Designing a nanobody against a DnaA C-terminal domain protein

A surface that mixes leucine and tyrosine with histidine, glutamate and arginine poses a chemical problem: a binder must cover the greasy parts without burying polar groups unpaired. Here that surface belongs to the chromosomal replication initiator DnaA C-terminal domain-containing protein from a Pseudonocardiales bacterium. All structures and binding outcomes below are computed, not measured.

Target sequence: MSNSSSPYAPRRRLRSSLRQIQELVADYYALGPGELLGRSRTRELSAARHLAIYLAHEITGASLRALGEAFQRDHTTVLYALRRVSADLGRDPCAVAALETLRRQLETAQQPSEENQLVQLHPMEGGS

Starting nanobody: QVKLEESGGGLVQAGRSLRLSCAASEHLDSFFKVGWFRQAPGKERESVAVIIPSIDSTSYADSVKGRFTISRDNAKKTLYLQMNSLKPEDTAVYYCAARPAGSFSFTSWGQGTQVTVSS

In silico complex, binder last:
Amino acid sequence: MSNSSSPYAPRRRLRSSLRQIQELVADYYALGPGELLGRSRTRELSAARHLAIYLAHEITGASLRALGEAFQRDHTTVLYALRRVSADLGRDPCAVAALETLRRQLETAQQPSEENQLVQLHPMEGGS
Amino acid sequence: QVKLEESGGGLVQAGRSLRLSCAASEHLDSFFKVGWFRQAPGKERESVAVIIPSIDSTSYADSVKGRFTISRDNAKKTLYLQMNSLKPEDTAVYYCAARPAGSFSFTSWGQGTQVTVSS
């Protein structure tokens, strides 16, 4: 059913982006190495993992299968995580704030800081 | 480049229904989010209804819950907004918008279609 590649990210860059997102979310939640991909199911760790899966999907457009491979979870678990976060974002201000903070951190890491505000074309004539 | 074109707006009496359509140049599943926004005169543009196509998750503004329904026909690359029990407060220009993966904002917008609800 799903394509093996995202229209926005070639497969090689997709794996690097997914790992970067995993590391960012782990750092945000003060998780140790590997905890995000581990088998522990505490409420805090499950919530962090669900948010990481959601953010990964949002950023990369990765298929549910590709997300499952990256997070060592099956397709059904990935689908559940995506739907759970989507519902939580409609009613939980803490989930919204966490996602917004993580999005900003990703934008800063991916773009040059000097010209990050608005994209403007340089005028050929000097500003008419 | 993604093209979005709304249709179905018009003048309608309060309490009646209207269905908006948005024709897209790409399959809707290629977007992370796609949805409807509206802007009333003198107000900021607001989200009305949004869907995440990959998981069929929908969300609605509180002011329209129970009255409006977002839906889609993937074969026709068309997004719909069924607006029931219309009120004068629903008067606005309605926009279809799409948010591709990798963007944190809706970057593709239609031209808008006017909906006017008379009392």

Numbering is sequential along each chain, with no antibody scheme. Each candidate mutates the nanobody and is compared with the template, the best design so far.

1. Ser54→Leu + Ile55→Asn alters CDR2. Ser54 hydrogen-bonds to target His57, while Ile55 packs against target Leu79, Leu82 and Arg83. The pair is predicted to weaken binding sharply, and no reliable pose emerges. Losing either the hydroxyl or the hydrophobic packing could be responsible.

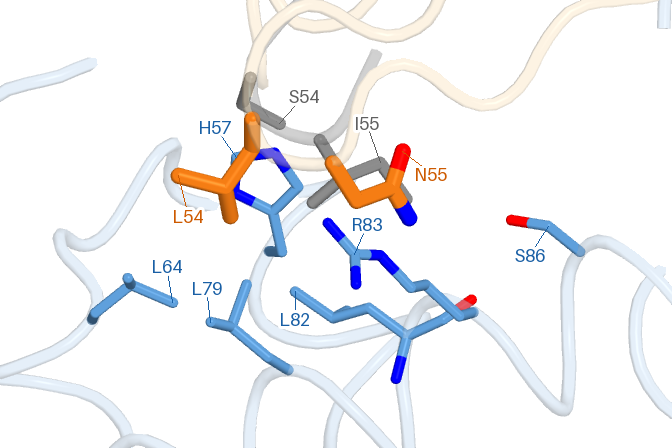
Ser54→Leu + Ile55→Asn near target His57, Leu79, Leu82 and Arg83, with old side chains gray, new ones orange and target residues blue. Throughout, dashed lines are the polar contacts of just the one model drawn; the description keeps to bonds found in a majority of the models.

2. Ser54→Phe + Ile55→Phe + Gly102→Glu changes the same pair and a CDR3 glycine whose backbone hydrogen-bonds to that of target Glu58 and Ile59. Predicted binding weakens greatly, with no dependable pose. The rings may crowd the helices, or the glutamate may repel target Glu58.

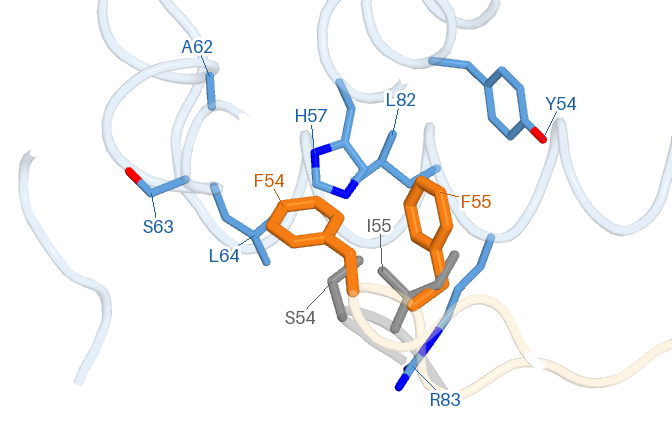
Ser54→Phe + Ile55→Phe laid onto the template's pose, near target His57, Leu82 and Arg83.

3. Ser30→Lys + Ile55→Thr + Gly102→Glu combines a CDR1 position lacking steady contact with the packing isoleucine and hydrogen-bonded glycine. This is predicted to weaken binding severely, leaving the pose uncertain. Threonine keeps isoleucine's branching with less hydrophobic surface, but its effect cannot be separated from the others.

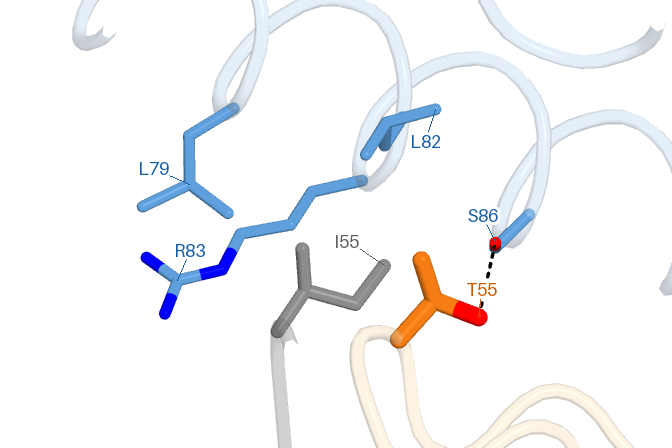
Ile55→Thr beside target Leu79, Leu82, Arg83 and Ser86.

4. Gly102→Lys + Phe104→Val replaces that glycine and a ring resting on target Glu58, Ile59, Arg103 and Glu107. The candidate is predicted to bind far more weakly and has no trustworthy pose. Either mutation might upset the fit of CDR3.

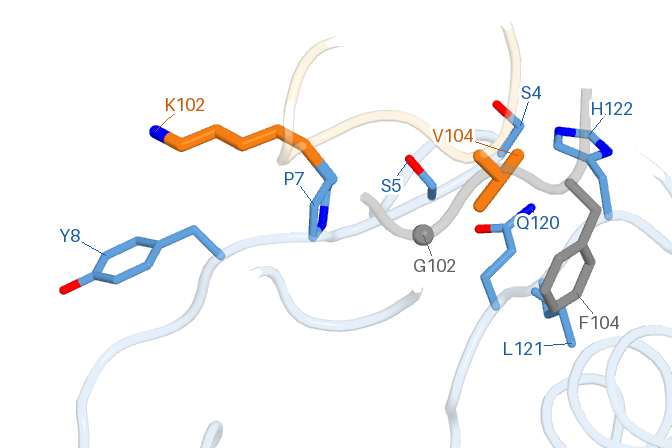
Gly102→Lys + Phe104→Val, with target Pro7, Tyr8 and Leu121.

5. Arg99→Trp replaces a CDR3 residue that forms a salt bridge with target Glu58 but sits near the like charge of target Arg103. Predicted binding weakens drastically, and the nanobody finds no convincing placement. The salt bridge probably outweighs the repulsion, though tryptophan's bulk may also hurt.

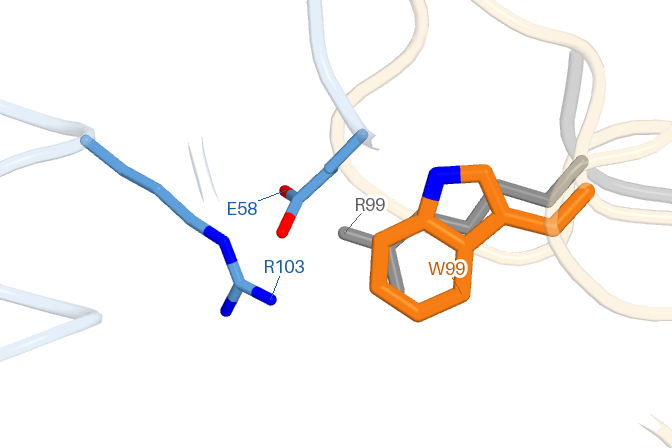
Arg99→Trp near target Glu58 and Arg103.

6. Ile52→Asn + Ser54→Thr changes an isoleucine grazing target Tyr54 and Ser86, and the serine bonded to target His57. Together they are predicted to strengthen binding, and become part of the template. In a shifted pose, Asn52 hydrogen-bonds to target His57 and Thr54 packs against target His57 and Leu64, while binder Ser57 loses its hydrogen bond to target Ser86. The pair seems to keep the histidine partnered while adding packing.

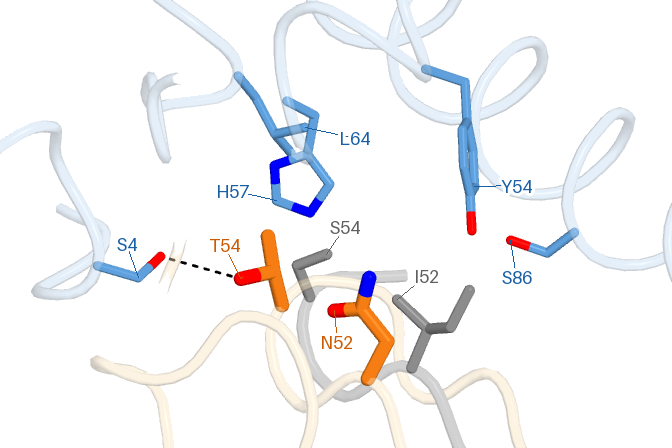
Ile52→Asn + Ser54→Thr around target Tyr54, His57 and Leu64.

7. Ser57→Thr adds a methyl group to a CDR2 residue that now only brushes target Ser86. Predicted binding is essentially unchanged, so the template stays. The pose shifts and Thr57 leans on target Arg83, a contact that apparently adds little.

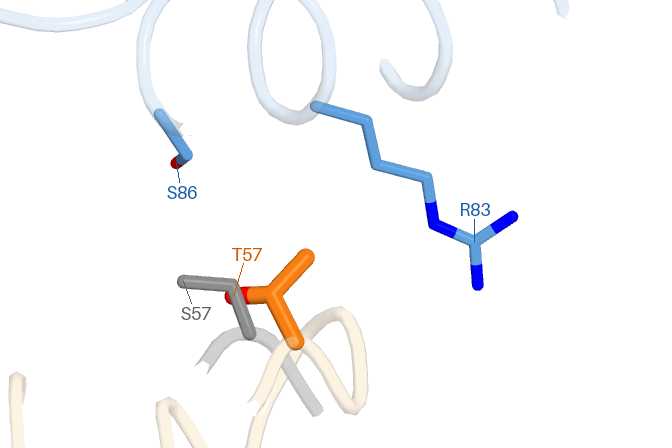
Ser57→Thr beside target Arg83 and Ser86.

8. Ser30→Tyr + Phe32→Trp enlarges two CDR1 residues. Ser30 has no steady partner, whereas Phe32 lies against target Tyr54, His57 and Glu58. The change is predicted to weaken binding heavily, without a credible pose. Tryptophan may outgrow the phenylalanine's space, although the tyrosine could also interfere.

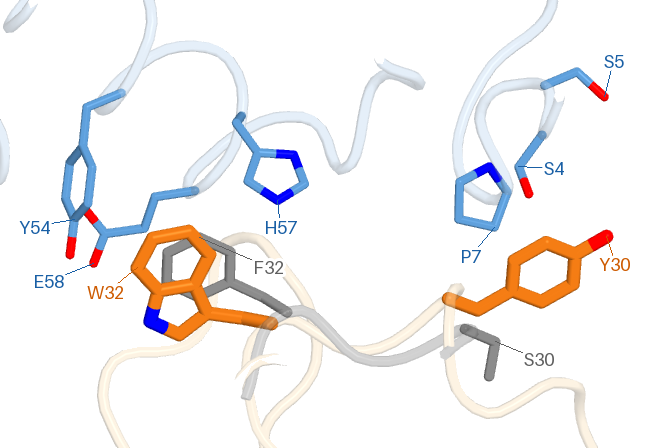
Ser30→Tyr + Phe32→Trp near target Tyr54, His57 and Glu58.

9. Ser57→Thr + Ser103→Ala + Ser105→Glu replaces the serine brushing target Ser86 and two CDR3 serines without steady contacts. This is predicted to strengthen binding, and all three enter the template. The pose shifts, setting Thr57 against target Arg83 and Ser86, Ala103 lightly against target Arg13, and Glu105 against target Pro10. Binder Pro100 also packs on target Arg13, Ala101 hydrogen-bonds to that arginine through its backbone, and Gly102 pairs with the backbone of target Leu14. Since Thr57 alone changed little, CDR3's new hold on this N-terminal loop is the likelier explanation.

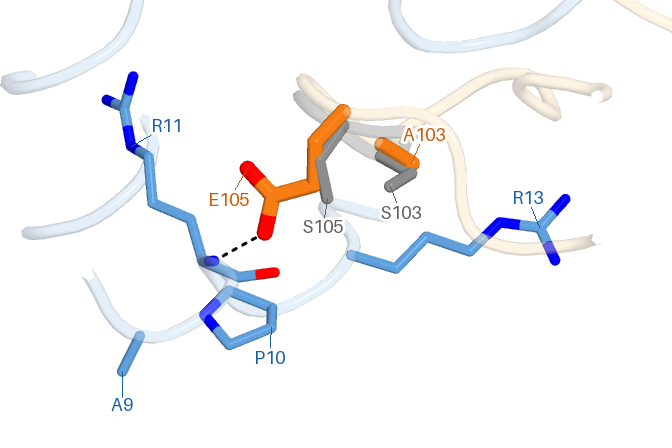
Ser103→Ala + Ser105→Glu near target Pro10 and Arg13, with the old binder laid onto the new pose.

10. Gly102→Leu puts a side chain on the residue now paired with the backbone of target Leu14, Glu58 and Ile59. It is predicted to weaken binding greatly, and no reliable pose remains. Such close backbone contact probably leaves no room, or needs a conformation that favors glycine.

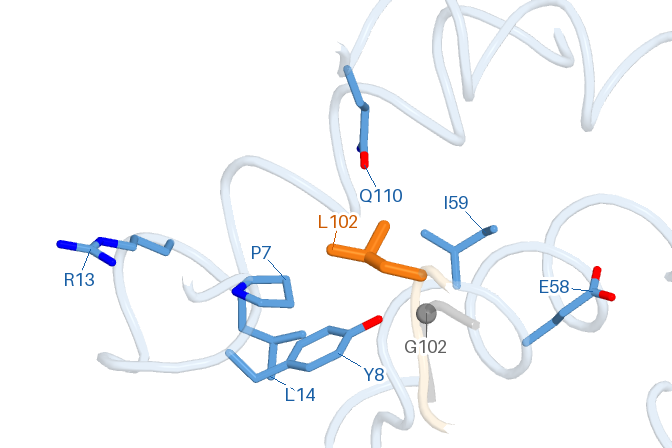
Gly102→Leu among target Leu14, Glu58 and Ile59.

11. Ile55→Gln makes a polar residue of the one packed against target Leu79, Leu82 and Arg83. Much weaker binding is predicted. Gln55 keeps the Leu82 contact and a backbone hydrogen bond to Arg83, and adds a hydrogen bond to target Ser86, but stops packing on Leu79 and Arg83. As the pose shifts, binder Ala101 meets target Thr60, while Asn52 loses target His57 and both Pro100 and Ala101 lose target Arg13. Isoleucine's hydrophobic fit seems to position the wider interface.

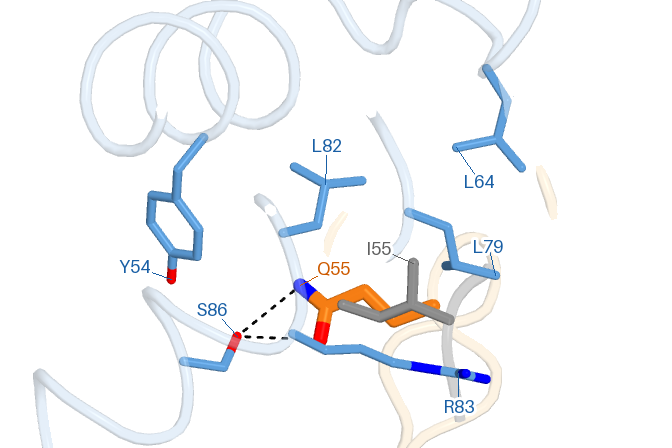
Ile55→Gln beside target Leu79, Leu82, Arg83 and Ser86.

12. Phe104→Ser removes a ring packed against target Leu14, Glu58, Ile59 and Arg103. The mutation is predicted to strengthen binding and joins the template. Ser104 merely grazes target Arg11, while binder Ala101 now packs against target Thr60. The smaller residue may let CDR3 settle, though the contacts do not fully explain the gain.

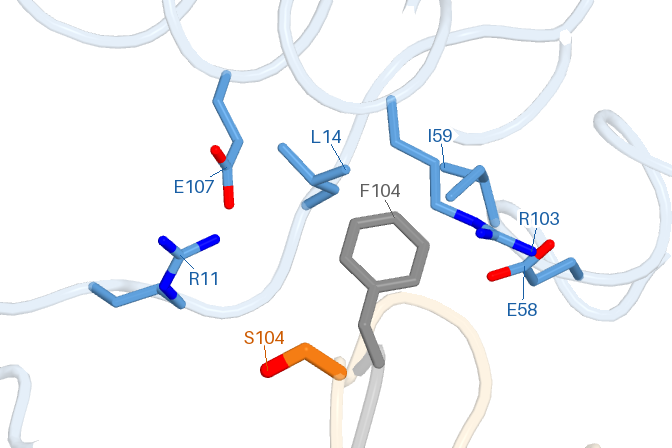
Phe104→Ser near target Arg11, Leu14, Glu58 and Ile59.

13. Asn52→Ser + Gly102→Ile shortens the partner of target His57 and replaces the backbone-paired glycine. Predicted binding weakens steeply, with the pose unresolved. Given leucine's effect at position 102, isoleucine may suffice to explain this, so the serine's role is unknown.

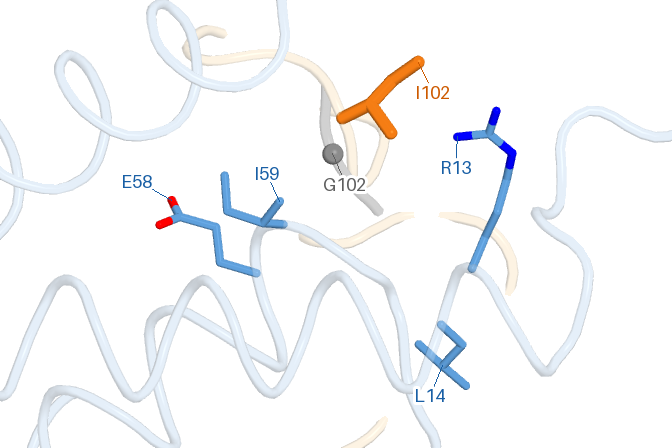
Gly102→Ile among target Arg13, Leu14, Glu58 and Ile59.

14. Gly102→Lys, on its own, places a positive charge where glycine bonds to target Leu14, Glu58 and Ile59. This is predicted to weaken binding sharply, and yields no dependable pose. Hydrophobic, acidic and basic replacements have all accompanied large losses, suggesting a constraint of space or backbone shape.

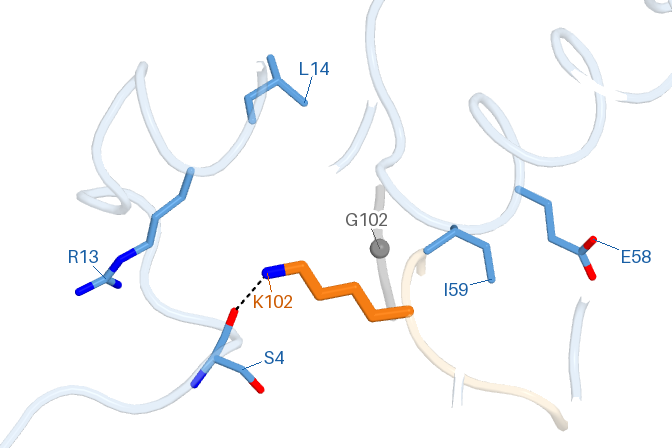
Gly102→Lys near target Leu14, Glu58 and Ile59.

15. Phe32→Asn + Ile55→Trp shrinks the ring on target Tyr54, His57 and Glu58 and enlarges the residue on target Leu79, Leu82 and Arg83. Far weaker binding is predicted, with no convincing placement. One patch may be left uncovered and the other overfilled; either could account for it.

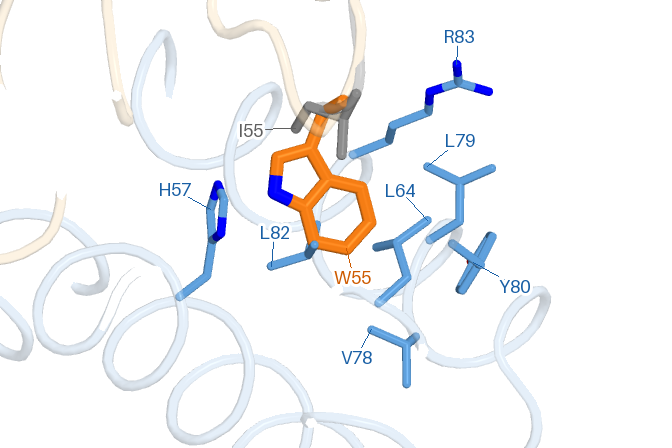
Ile55→Trp laid onto the template's pose, near target Leu79, Leu82 and Arg83.

16. Asn52→Arg lengthens and charges the residue hydrogen-bonded to target His57. It is predicted to weaken binding greatly. The pose shifts: Arg52 packs on target Tyr54 and hydrogen-bonds to target Ser86, while binder Thr54 takes over the bond to the histidine. Arginine may be too long to preserve CDR2's earlier fit.

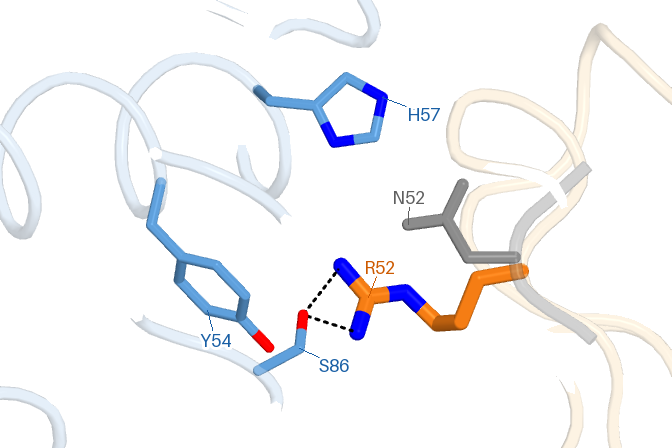
Asn52→Arg near target Tyr54, His57 and Ser86.

17. Thr57→Asp introduces an acid where threonine rests against target Ser86. Predicted binding holds about level, and the template keeps threonine. Asp57 hydrogen-bonds to that serine instead, apparently an even trade at a tolerant position.

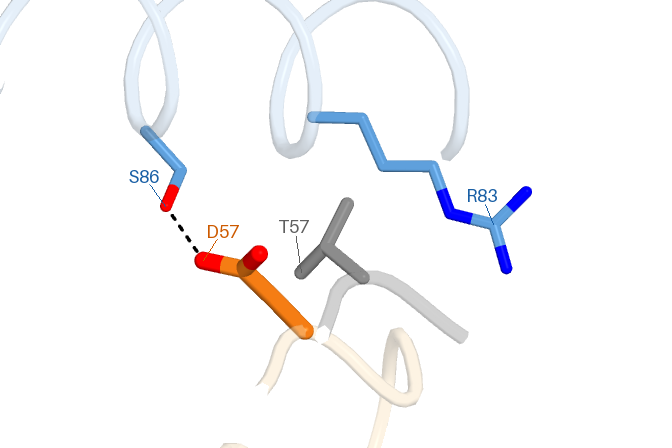
Thr57→Asp beside target Arg83 and Ser86.

18. Thr54→Ser + Ala103→Ser + Ser104→Phe restores three starting residues. Thr54 packs on target His57 and Leu64, while Ala103 and Ser104 graze target Arg13 and Arg11 respectively. The reversal is predicted to weaken binding. Ser54 only skims target His57, Ser103 has no steady contact, and binder Ala101 leaves target Thr60, although Phe104 packs against target Glu58, Ile59, Arg103 and Glu107. The ring's contacts seem not to repay those losses, but no single mutation can be blamed.

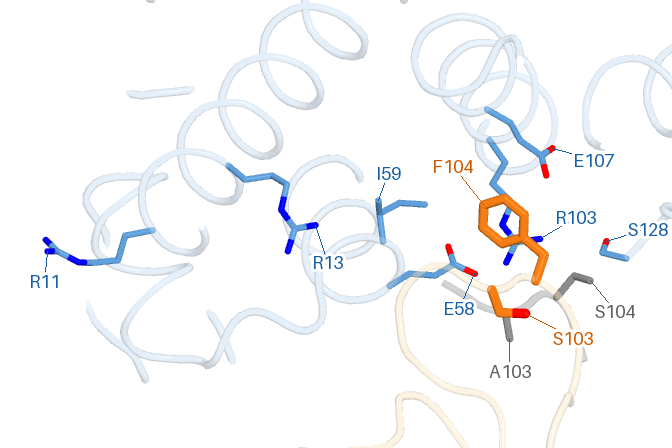
Ala103→Ser + Ser104→Phe near target Arg13, Glu58, Ile59 and Arg103.

The best design is candidate 12, carrying Ile52→Asn + Ser54→Thr + Ser57→Thr + Ser103→Ala + Phe104→Ser + Ser105→Glu. It is predicted to bind far more strongly than the starting nanobody, with a confidently modelled interface.

Final nanobody: QVKLEESGGGLVQAGRSLRLSCAASEHLDSFFKVGWFRQAPGKERESVAVINPTIDTTSYADSVKGRFTISRDNAKKTLYLQMNSLKPEDTAVYYCAARPAGASEFTSWGQGTQVTVSS

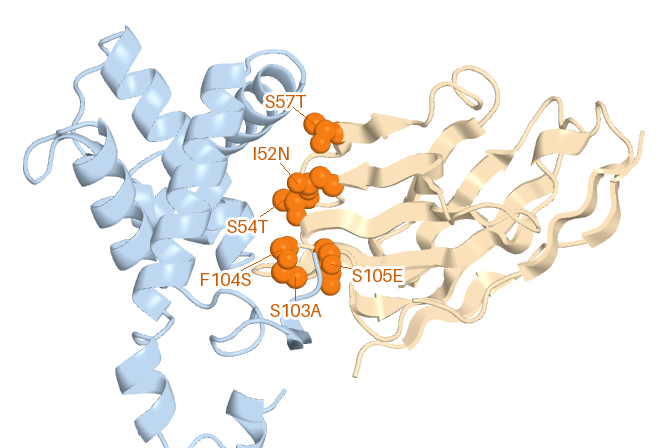
The final complex, with the target pale blue, the binder pale orange and side chains that differ from the start as orange spheres.

What does this target want? The predictions favor glycine at binder position 102, pairing with the backbone of target Leu14, Glu58 and Ile59; arginine at 99, for target Glu58; and hydrophobic isoleucine at 55, against target Leu79, Leu82 and Arg83. Around target His57 they favor a short hydrogen-bonding side chain at 52 together with threonine at 54. Phe32 covers target Tyr54, His57 and Glu58, though it was never changed alone.

In CDR3, the favored designs set Pro100 and Ala101 against target Arg13 and carry Ala103, Glu105 and a small serine at 104. Binder position 57 accepts serine, threonine or aspartate. The predictions argue against a side chain at 102, a polar replacement at 55, arginine at 52 and tryptophan at 99, and against keeping a large ring at 104 simply because it touches more of the target.